# Edits to an antibody Fv against lysozyme g

The target was lysozyme g, a bacterial cell wall-cleaving enzyme from bony vertebrates (Euteleostomi).

Target sequence: MGYGDITQVETSGASSKTSRQDKLEYDGVRASHTMAQTDAGRMEKYKSFINNVAKKHVVDPAVIAAIISRESRAGNVIFNTTPPGWGDNYNGFGLMQVDKRYHEPRGAWNSEEHIDQATGILVNFIQLIQKKFPSWSTEQQLKGGIAAYNTGDGRVESYESVDSRTTGKDYSNDVVARAQWYKKTGFRGIPLGQPKCSALNNK

Starting Fv: VH: EVQLVESGGGLVQPGGSLRLSCAASGFSISDYEMHWVRQAPGKGLEWVASIDDDGDYTYYADSVKGRFTISADTSKNTAYLQMNSLRAEDTAVYYCAREEKGSKPNDYFDYWGQGTLVTVSS VL: DIQMTQSPSSLSASVGDRVTITCRASQSLYSTIAWYQQKPGKAPKLLIYSTSNLASGVPSRFSGSRSGTDFTLTISSLQPEDFATYYCQQFPDGSYTFGQGTKVEIK

Predicted starting complex, target first:
């Protein structure tokens, strides 16, 4: 039993605030797809961890990948911190930015154990949203759970305003759009004019 | 130095209106959520209203919904509370407070003004 | 539902005493508590954020902790300037909610 079909979740994609991080001249679903694509090469090294954790939690691996892209750019913005893996003014830990104010971080910042902990947190939020809004569709509850991963279930107050309190006011919309791109492409990176860094083949 | 200075309080009759101002200095309100919290004489604290850093979203306690409107003018670095259809139970000291806007939400108010008294009485 | 119960409503203590104040919050996977100090005629001042973190400039005699849904503010050795009213605060669902306050008085 999964948590709905990510391809059927409504999304407006990234806000202009979020797209400016990559200096894109556009926002929306296109911007989310561009940022997901930009992160795809780095994402390849985590593909087996993501698939294992997704199987364990019965969550679409594309959702996990999208959160990793949104939270840490697949590690790109946290690998060179001191110590590595900490972002967000020392409040967020690891690829999926587990909030240390609420959780004791487990495992290395780029490990399967970290991804497993963060995905368990996501699943708990999805289940809280299912309980809070039993009249929402399964897909709406999935989107609400994604929003709650960023802002907490208490700040998800209606479907119309699902992202009103999230970072950038676009968190669930952006993550859903990135997830739809990853689901379509299977985490494969963009070919980089034949680079040897194996954007397509990180096993 | 961070400062929040409330003004606009006073005596008003039931059914009347009043507009409170919260002038901020030492920071830009466009980087923060701004809040109004009130305290009736001899009573505890009650959250009233919030406006996000962009001004896109406003939130209200059920006790004031439909009667009060929070707004902000970033060019004046000032938040406002328009209070209509005032009732005796709205009598309180009204504090302005800020909440830092981070990449993860905070749940606390790090700076408060000194408050302005609103008295609703005939 | 989303009410905070703060206890005691008042207490009397002497300088040097250890003081504890408890706030029972709504059950939530991600609940945290802030604590505020308010002296007569003054605005509240943040003491503790995110359950256990001291705000800037707050003396180390203040601490916050959690056990399940019970949150505790502790003053390890009460000082004359600590006689005040203390409030807990949470964001449980859609609104900011305060405890009713605890007045700490000179014995």
């Amino acid at each position: 039993m999964g948590y709905g079909d990510i391809t059927q979740v409504e999304t407006s994609g990234a806000s202009s605030k979020t797209s400016r991080q990559d200096k894109l001249e556009y926002d929306g679903v296109r911007a989310s797809h561009t940022m997901a694509q930009t992160d795809a090469g780095r994402m390849e090294k985590y593909k087996s961890f993501i698939n294992n954790v997704a199987k364990k939690h019965v969550v679409d691996p594309a959702v996990i990948a999208a959160i990793i892209s949104r939270e840490s750019r697949a590690g790109n913005v946290i690998f060179n911190t001191t110590p590595p893996g900490w972002g967000d003014n020392y409040n967020g830990f690891g690829l999926m930015q587990v909030d240390k104010r609420y959780h004791e971080p487990r495992g290395a910042w780029n490990s399967e154990e970290h991804i497993d902990q963060a995905t368990g947190i996501l699943v708990n939020f999805i289940q809280l949203i299912q309980k809070k809004f039993p009249s929402w569709s399964t897909e709406q509850q999935l989107k609400g759970g994604i929003a709650a991963y960023n802002t907490g279930d208490g700040r998800v107050e209606s479907y119309e305003s699902v992202d009103s309190r999230t970072t950038g006011k676009d968190y669930s919309n952006d993550v859903v759009a990135r997830a739809q791109w990853y689901k379509k492409t299977g985490f494969r990176g963009i070919p980089l004019g034949q680079p040897k860094c194996s954007a397509l083949n990180n096993k | 130095e961070v400062q929040l200075v409330e003004s606009g309080g006073g005596l008003v009759q039931p059914g009347g209106s009043l507009r409170l101002s919260c002038a901020a200095s030492g920071f830009s309100i466009s980087d923060y959520e701004m809040h109004w919290v009130r305290q009736a004489p001899g009573k505890g604290l009650e959250w009233v209203a919030s406006i996000d850093d962009d001004g896109d979203y406003t939130y209200y306690a059920d006790s004031v919904k439909g009667r009060f409107t929070i707004s902000a003018d970033t060019s004046k670095n000032t938040a406002y509370l328009q209070m209509n259809s005032l009732r005796a139970e709205d009598t309180a000291v009204y504090y302005c407070a800020r909440e830092e806007k981070g990449s993860k939400p905070n749940d606390y108010f790090d700076y408060w003004g000194q408050g302005t008294l609103v008295t609703v009485s005939s | 539902d989303i009410q905070m119960t703060q206890s005691p409503s008042s207490l009397s203590a002497s300088v040097g005493d250890r003081v504890t104040i408890t706030c029972r919050a709504s059950q939530s996977l991600y609940s945290t508590i802030a604590w505020y100090q308010q002296k007569p005629g003054k605005a509240p001042k943040l003491l503790i954020y995110s359950t256990s973190n001291l705000a800037s400039g707050v003396p180390s005699r203040f601490s916050g902790s959690r056990s399940g849904t019970d949150f505790t503010l502790t003053i390890s050795s009460l000082q004359p300037e600590d006689f005040a009213t203390y409030y807990c605060q949470q964001f449980p669902d859609g609104s900011y909610t305060f405890g009713q306050g605890t007045k700490v008085e000179i014995k």

The site spanned helices and loops, including charged residues such as Asp88, Arg101, Arg155 and Lys169 and the nonpolar Phe125 and Leu128. Numbering runs sequentially along each chain; binder residues are marked heavy or light, and unmarked residues are the target's. All structures and binding outcomes were predicted computationally, and none was measured. Each trial was compared with the parent sequence, the best design so far, which was retained unless stated otherwise.

## Trial 1

Heavy G102L with light F91L was computed to be unfavorable. Light Phe91 had rested against Arg155 and Arg165, whereas its replacement only grazed Tyr102, and heavy Leu102 made marginal contacts. The light Asp93 salt bridge to Lys132 also disappeared. An aromatic face may suit flat arginine groups better than leucine does.

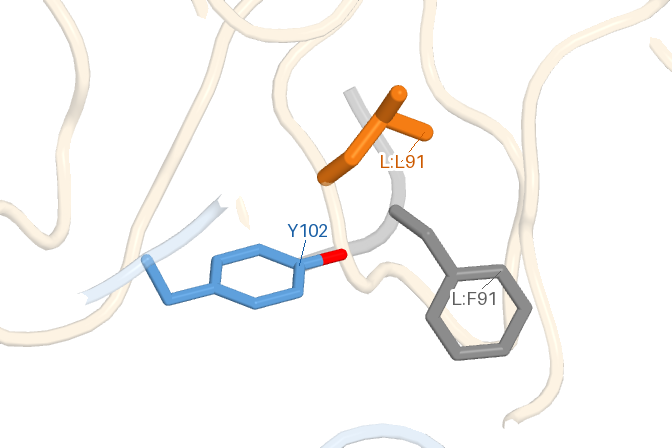
Light F91L near Tyr102, with the old binder laid onto the new pose (old side chain gray, new orange, target residues blue). The close-ups each come from a single predicted structure, whose polar contacts are dashed; some don't hold up in repeat predictions, and the text doesn't count them.

## Trial 2

For light Y30I/D93N, the computed effect was strongly unfavorable. No reliable binding mode emerged. The edits removed a CDR-L1 ring lying against Tyr102 and Phe125 and the CDR-L3 charge paired with Lys132; either loss could have mattered.

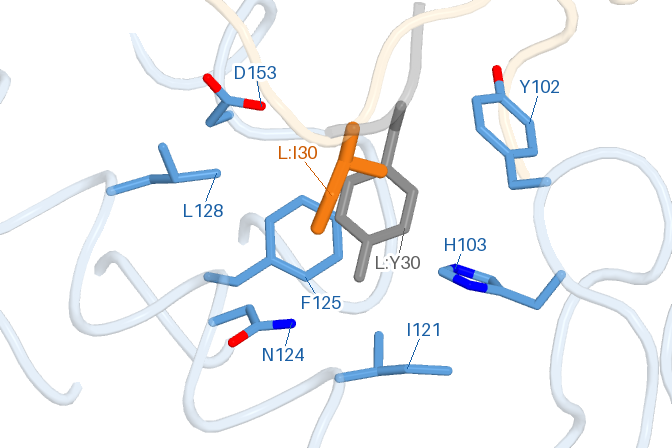
Light Y30I near Tyr102, Phe125 and Leu128.

## Trial 3

Heavy D52G/Y57R/Y59M was computed to be highly unfavorable. The complex could not be modelled confidently. In the parent sequence, CDR-H2 had engaged Lys169 through heavy Asp52 and Tyr57, while heavy Tyr59 hydrogen-bonded to Ser164. Removing an acid and adding arginine near that lysine plausibly spoiled the charge match.

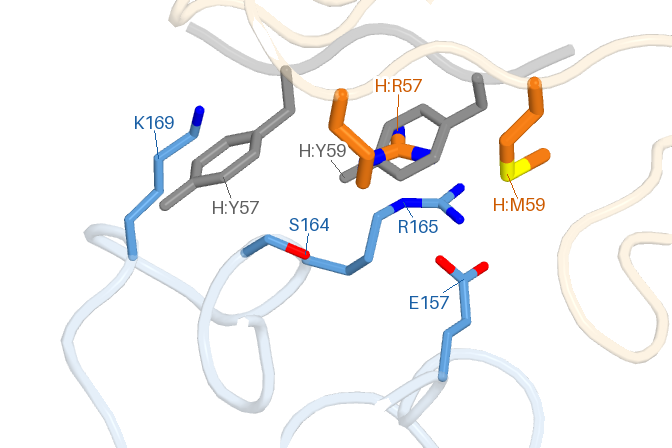
Heavy Y57R/Y59M near Ser164, Arg165 and Lys169.

## Trial 4

A strongly unfavorable result was computed for heavy D52Y/D53A. Both aspartates had formed salt bridges with Lys169, which neither replacement could do, and the Fv's placement became uncertain. Lys169 appeared to need nearby negative charge.

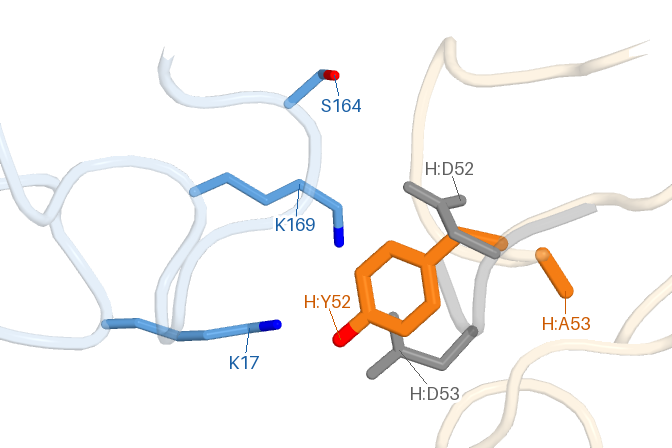
Heavy D52Y/D53A near Lys17 and Lys169, with the variant laid onto the earlier design's pose.

## Trial 5

Heavy D54E/S103D was computed to be roughly neutral. Heavy Glu54 preserved the salt bridges to Lys17 and Lys169. Heavy Asp103 brought a like charge near Asp88 but hydrogen-bonded through backbone to Asp88 and Thr167, perhaps making side-chain identity less important there.

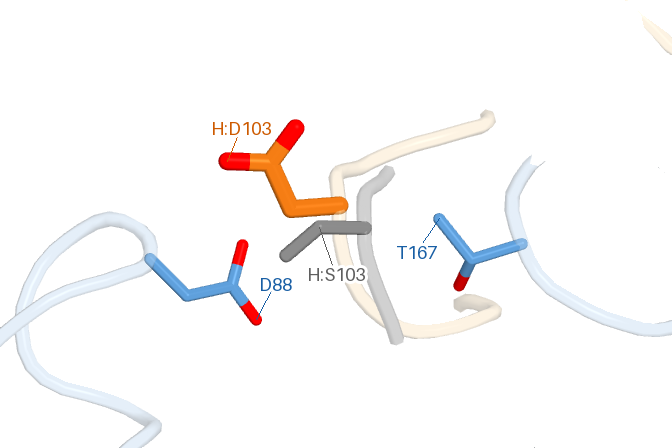
Heavy S103D beside Asp88 and Thr167.

## Trial 6

Heavy D54R/D56E/P105L proved very unfavorable in the computation. No dependable pose was found. The first edit reversed a charge facing Lys17 and Lys169; the last removed a CDR-H3 proline that nestled against Thr151 and Arg155 and may have shaped the loop. Heavy Asp56 had lacked a persistent contact.

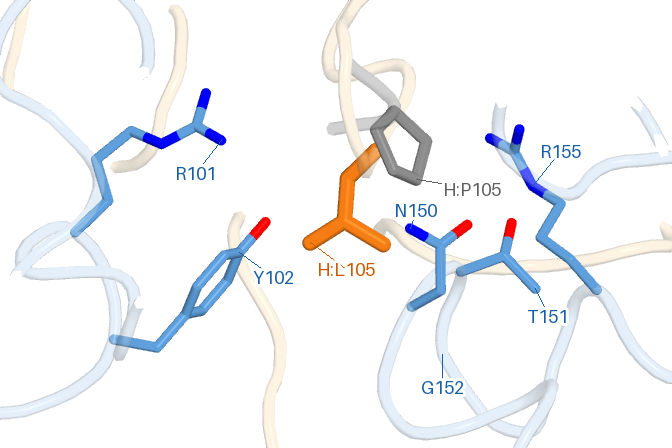
Heavy P105L near Arg101, Thr151 and Arg155.

## Trial 7

Heavy S103K with light L29F was computed to be favorable and became the parent sequence. Heavy Lys103 still lay against Asp88 and kept the backbone hydrogen bond to Thr167, though serine's hydrogen bond to Asp88 was lost. Light Phe29 gave up leucine's contact with Leu128. The contacts did not explain the gain, although a positive charge near Asp88 might have helped.

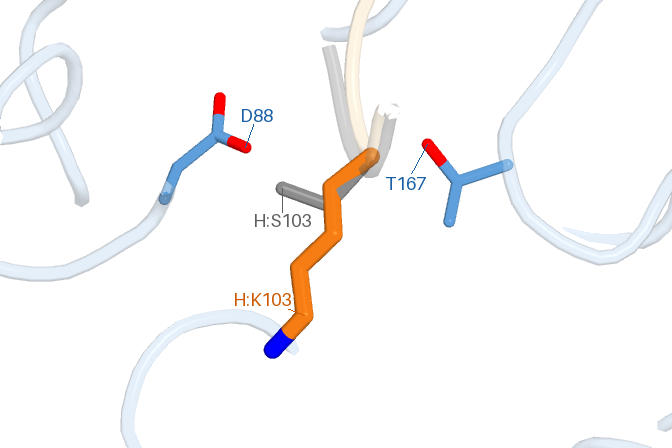
Heavy S103K beside Asp88 and Thr167.

## Trial 8

The computed outcome of heavy N106D with light F91E/G94K was strongly unfavorable. The model settled on no trustworthy arrangement. Heavy Asn106 had only brushed Arg101, but light Gly94 had shared a backbone hydrogen bond with Gly154. Light Glu91 offered a charge complementary to Arg155 and Arg165, which did not suffice in this combination.

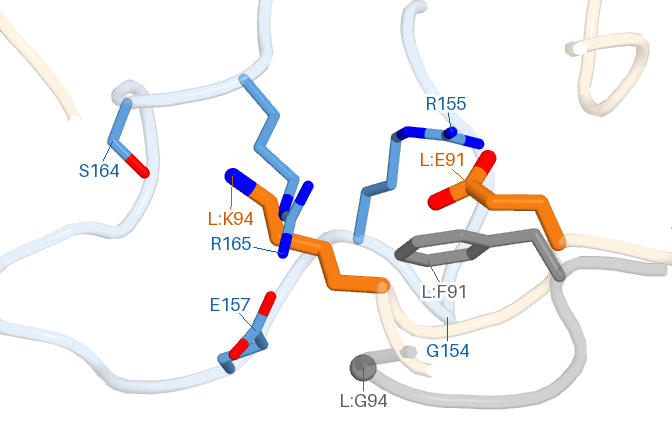
Light F91E/G94K near Gly154, Arg155 and Arg165, with the variant laid onto the earlier design's pose.

## Trial 9

Heavy Y59I/K101F with light F91L was computed to be markedly unfavorable. Heavy Ile59 lost tyrosine's hydrogen bonding to Ser164 and contact with Arg165, and light Leu91 reached Gly154 and Arg155 but not Arg165. Heavy position 101 remained unengaged. New salt bridges from heavy Glu33 to both arginines apparently could not offset these losses and the reduced packing around Lys169.

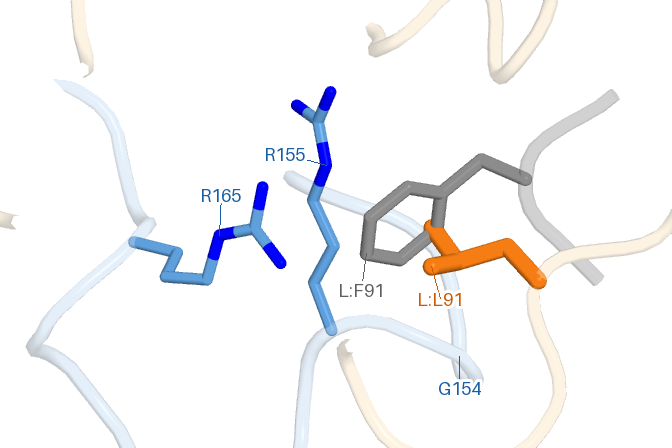
Light F91L near Gly154, Arg155 and Arg165.

## Trial 10

Combining heavy D52S/K103Y with light G94N was computed to be highly unfavorable. Heavy Ser52 lost the Lys169 salt bridge, while heavy Tyr103 maintained contact with Asp88 and Thr167. Light Asn94 hydrogen-bonded to Gly154 and Glu157, but light Phe91 left both arginines, suggesting that the added side chain disturbed CDR-L3.

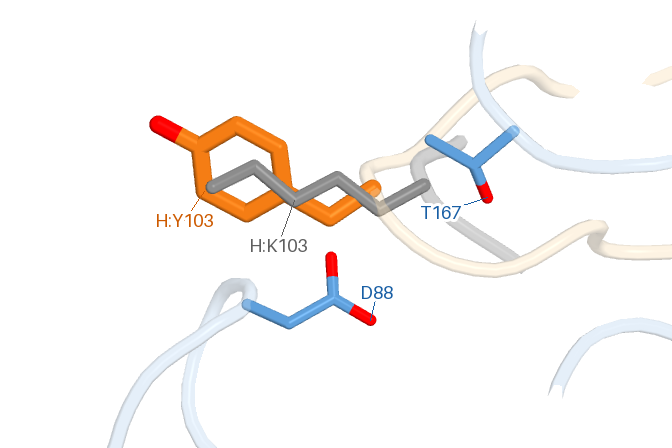
Heavy K103Y beside Asp88 and Thr167.

## Trial 11

Light S50R/F91K/G94H gave a strongly unfavorable computed result. Its binding mode was unresolved. Light Ser50 had adjoined Arg101, and light Phe91 had adjoined Arg155 and Arg165, so both new positive charges risked repulsion. Histidine also added bulk beside Gly154.

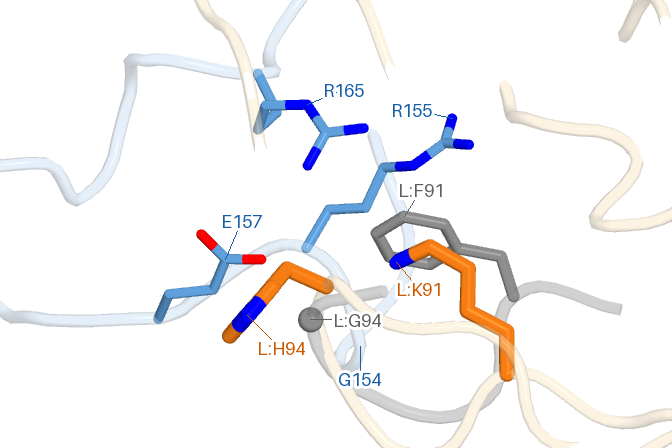
Light F91K/G94H near Gly154, Arg155 and Arg165.

## Trial 12

Heavy D52E with light G94S was computed to be unfavorable. Heavy Glu52 kept a salt bridge to Lys169, but heavy Asp53 and Asp54 lost theirs, possibly because the longer acid upset the cluster's geometry. Light Ser94 exchanged the Gly154 backbone bond for hydrogen bonds to Glu157 and Arg165.

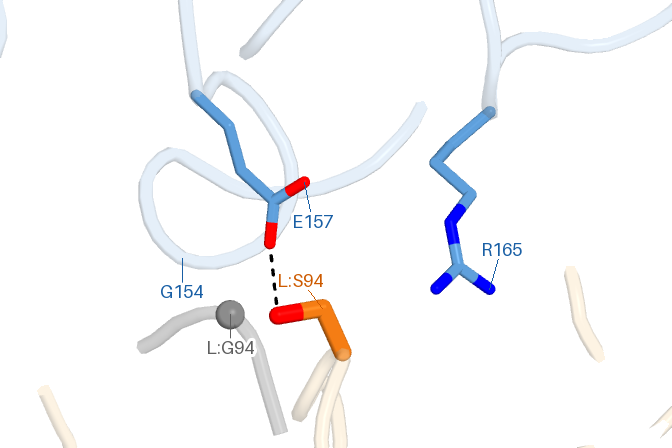
Light G94S near Gly154, Glu157 and Arg165.

## Trial 13

A favorable effect was computed for heavy K101V with light Y30W/T32I, and all three edits were carried forward. Light Trp30 lost tyrosine's hydrogen bond to His103 but covered Tyr102, Phe125 and now Gly152. Light Ile32 retained contact with Arg101 and Tyr102, and light Phe29 now met Phe125 and Leu128. Fuller hydrophobic packing was a plausible cause; heavy position 101 stayed without a lasting contact.

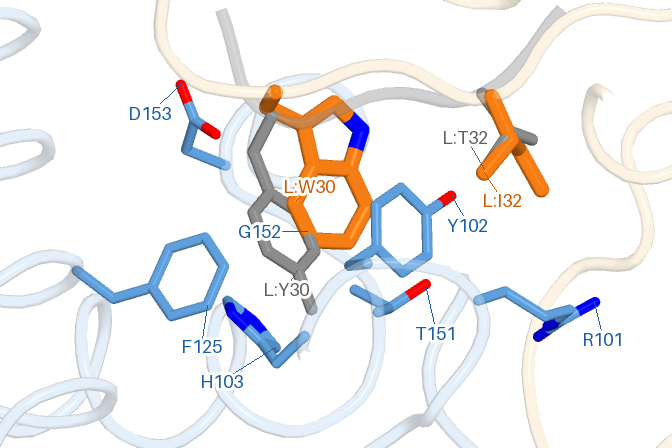
Light Y30W/T32I near Arg101, Tyr102, Phe125 and Gly152.

## Trial 14

Heavy E100P/N106R/D107T was computed to be favorable and was adopted. Heavy Arg106 traded a hydrogen bond to Arg101 for a salt bridge to Asp88, despite the like charge of nearby Arg101. Heavy Thr107 replaced the Arg155 salt bridge with a hydrogen bond, and heavy Lys104 gained one to the Tyr149 backbone. Heavy position 100 had no stable contact before or after, though proline may have stiffened CDR-H3.

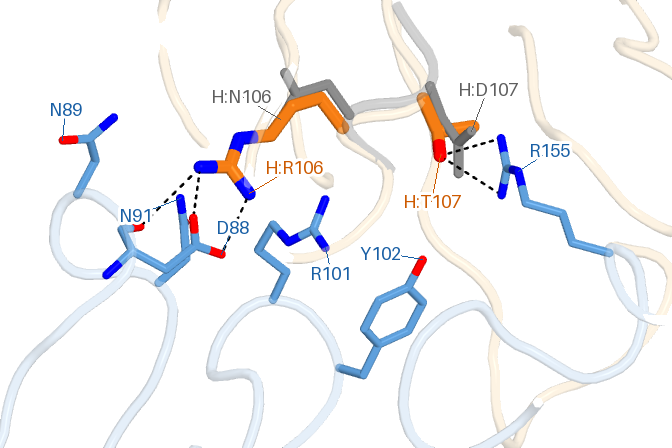
Heavy N106R/D107T near Asp88, Arg101 and Arg155.

## Final design and predicted preferences

The best design carried heavy E100P/K101V/S103K/N106R/D107T and light L29F/Y30W/T32I. It was computed to be far more favorable than the start, with a confidently modelled interface.

Final Fv: VH: EVQLVESGGGLVQPGGSLRLSCAASGFSISDYEMHWVRQAPGKGLEWVASIDDDGDYTYYADSVKGRFTISADTSKNTAYLQMNSLRAEDTAVYYCAREPVGKKPRTYFDYWGQGTLVTVSS VL: DIQMTQSPSSLSASVGDRVTITCRASQSFWSIIAWYQQKPGKAPKLLIYSTSNLASGVPSRFSGSRSGTDFTLTISSLQPEDFATYYCQQFPDGSYTFGQGTKVEIK

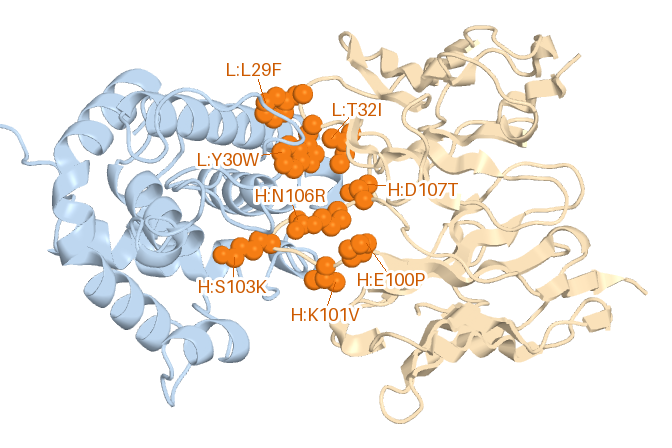
The final complex, with the target pale blue, the binder pale orange and side chains differing from the start as orange spheres.

Because edits came in groups, individual preferences remained inferences. The predictions favored acids at heavy 52–54 facing Lys17 and Lys169, particularly aspartate at heavy 52, with heavy Tyr57 and Tyr59 around Ser164. In CDR-H3, they favored basic residues at heavy 103 and 106 near Asp88, heavy Pro105 against Thr151, and a polar partner for Arg155 at heavy 107.

Large nonpolar residues at light 29, 30 and 32 suited the surface around Tyr102, Phe125 and Leu128. Light Phe91 against Arg155 and Arg165, light Asp93 opposite Lys132 and light Gly94 beside Gly154 completed the main contacts. The predictions argued against stripping acids from CDR-H2, placing positive charge near Lys169, removing the rings at heavy 59, light 30 or light 91, and adding a side chain at light 94.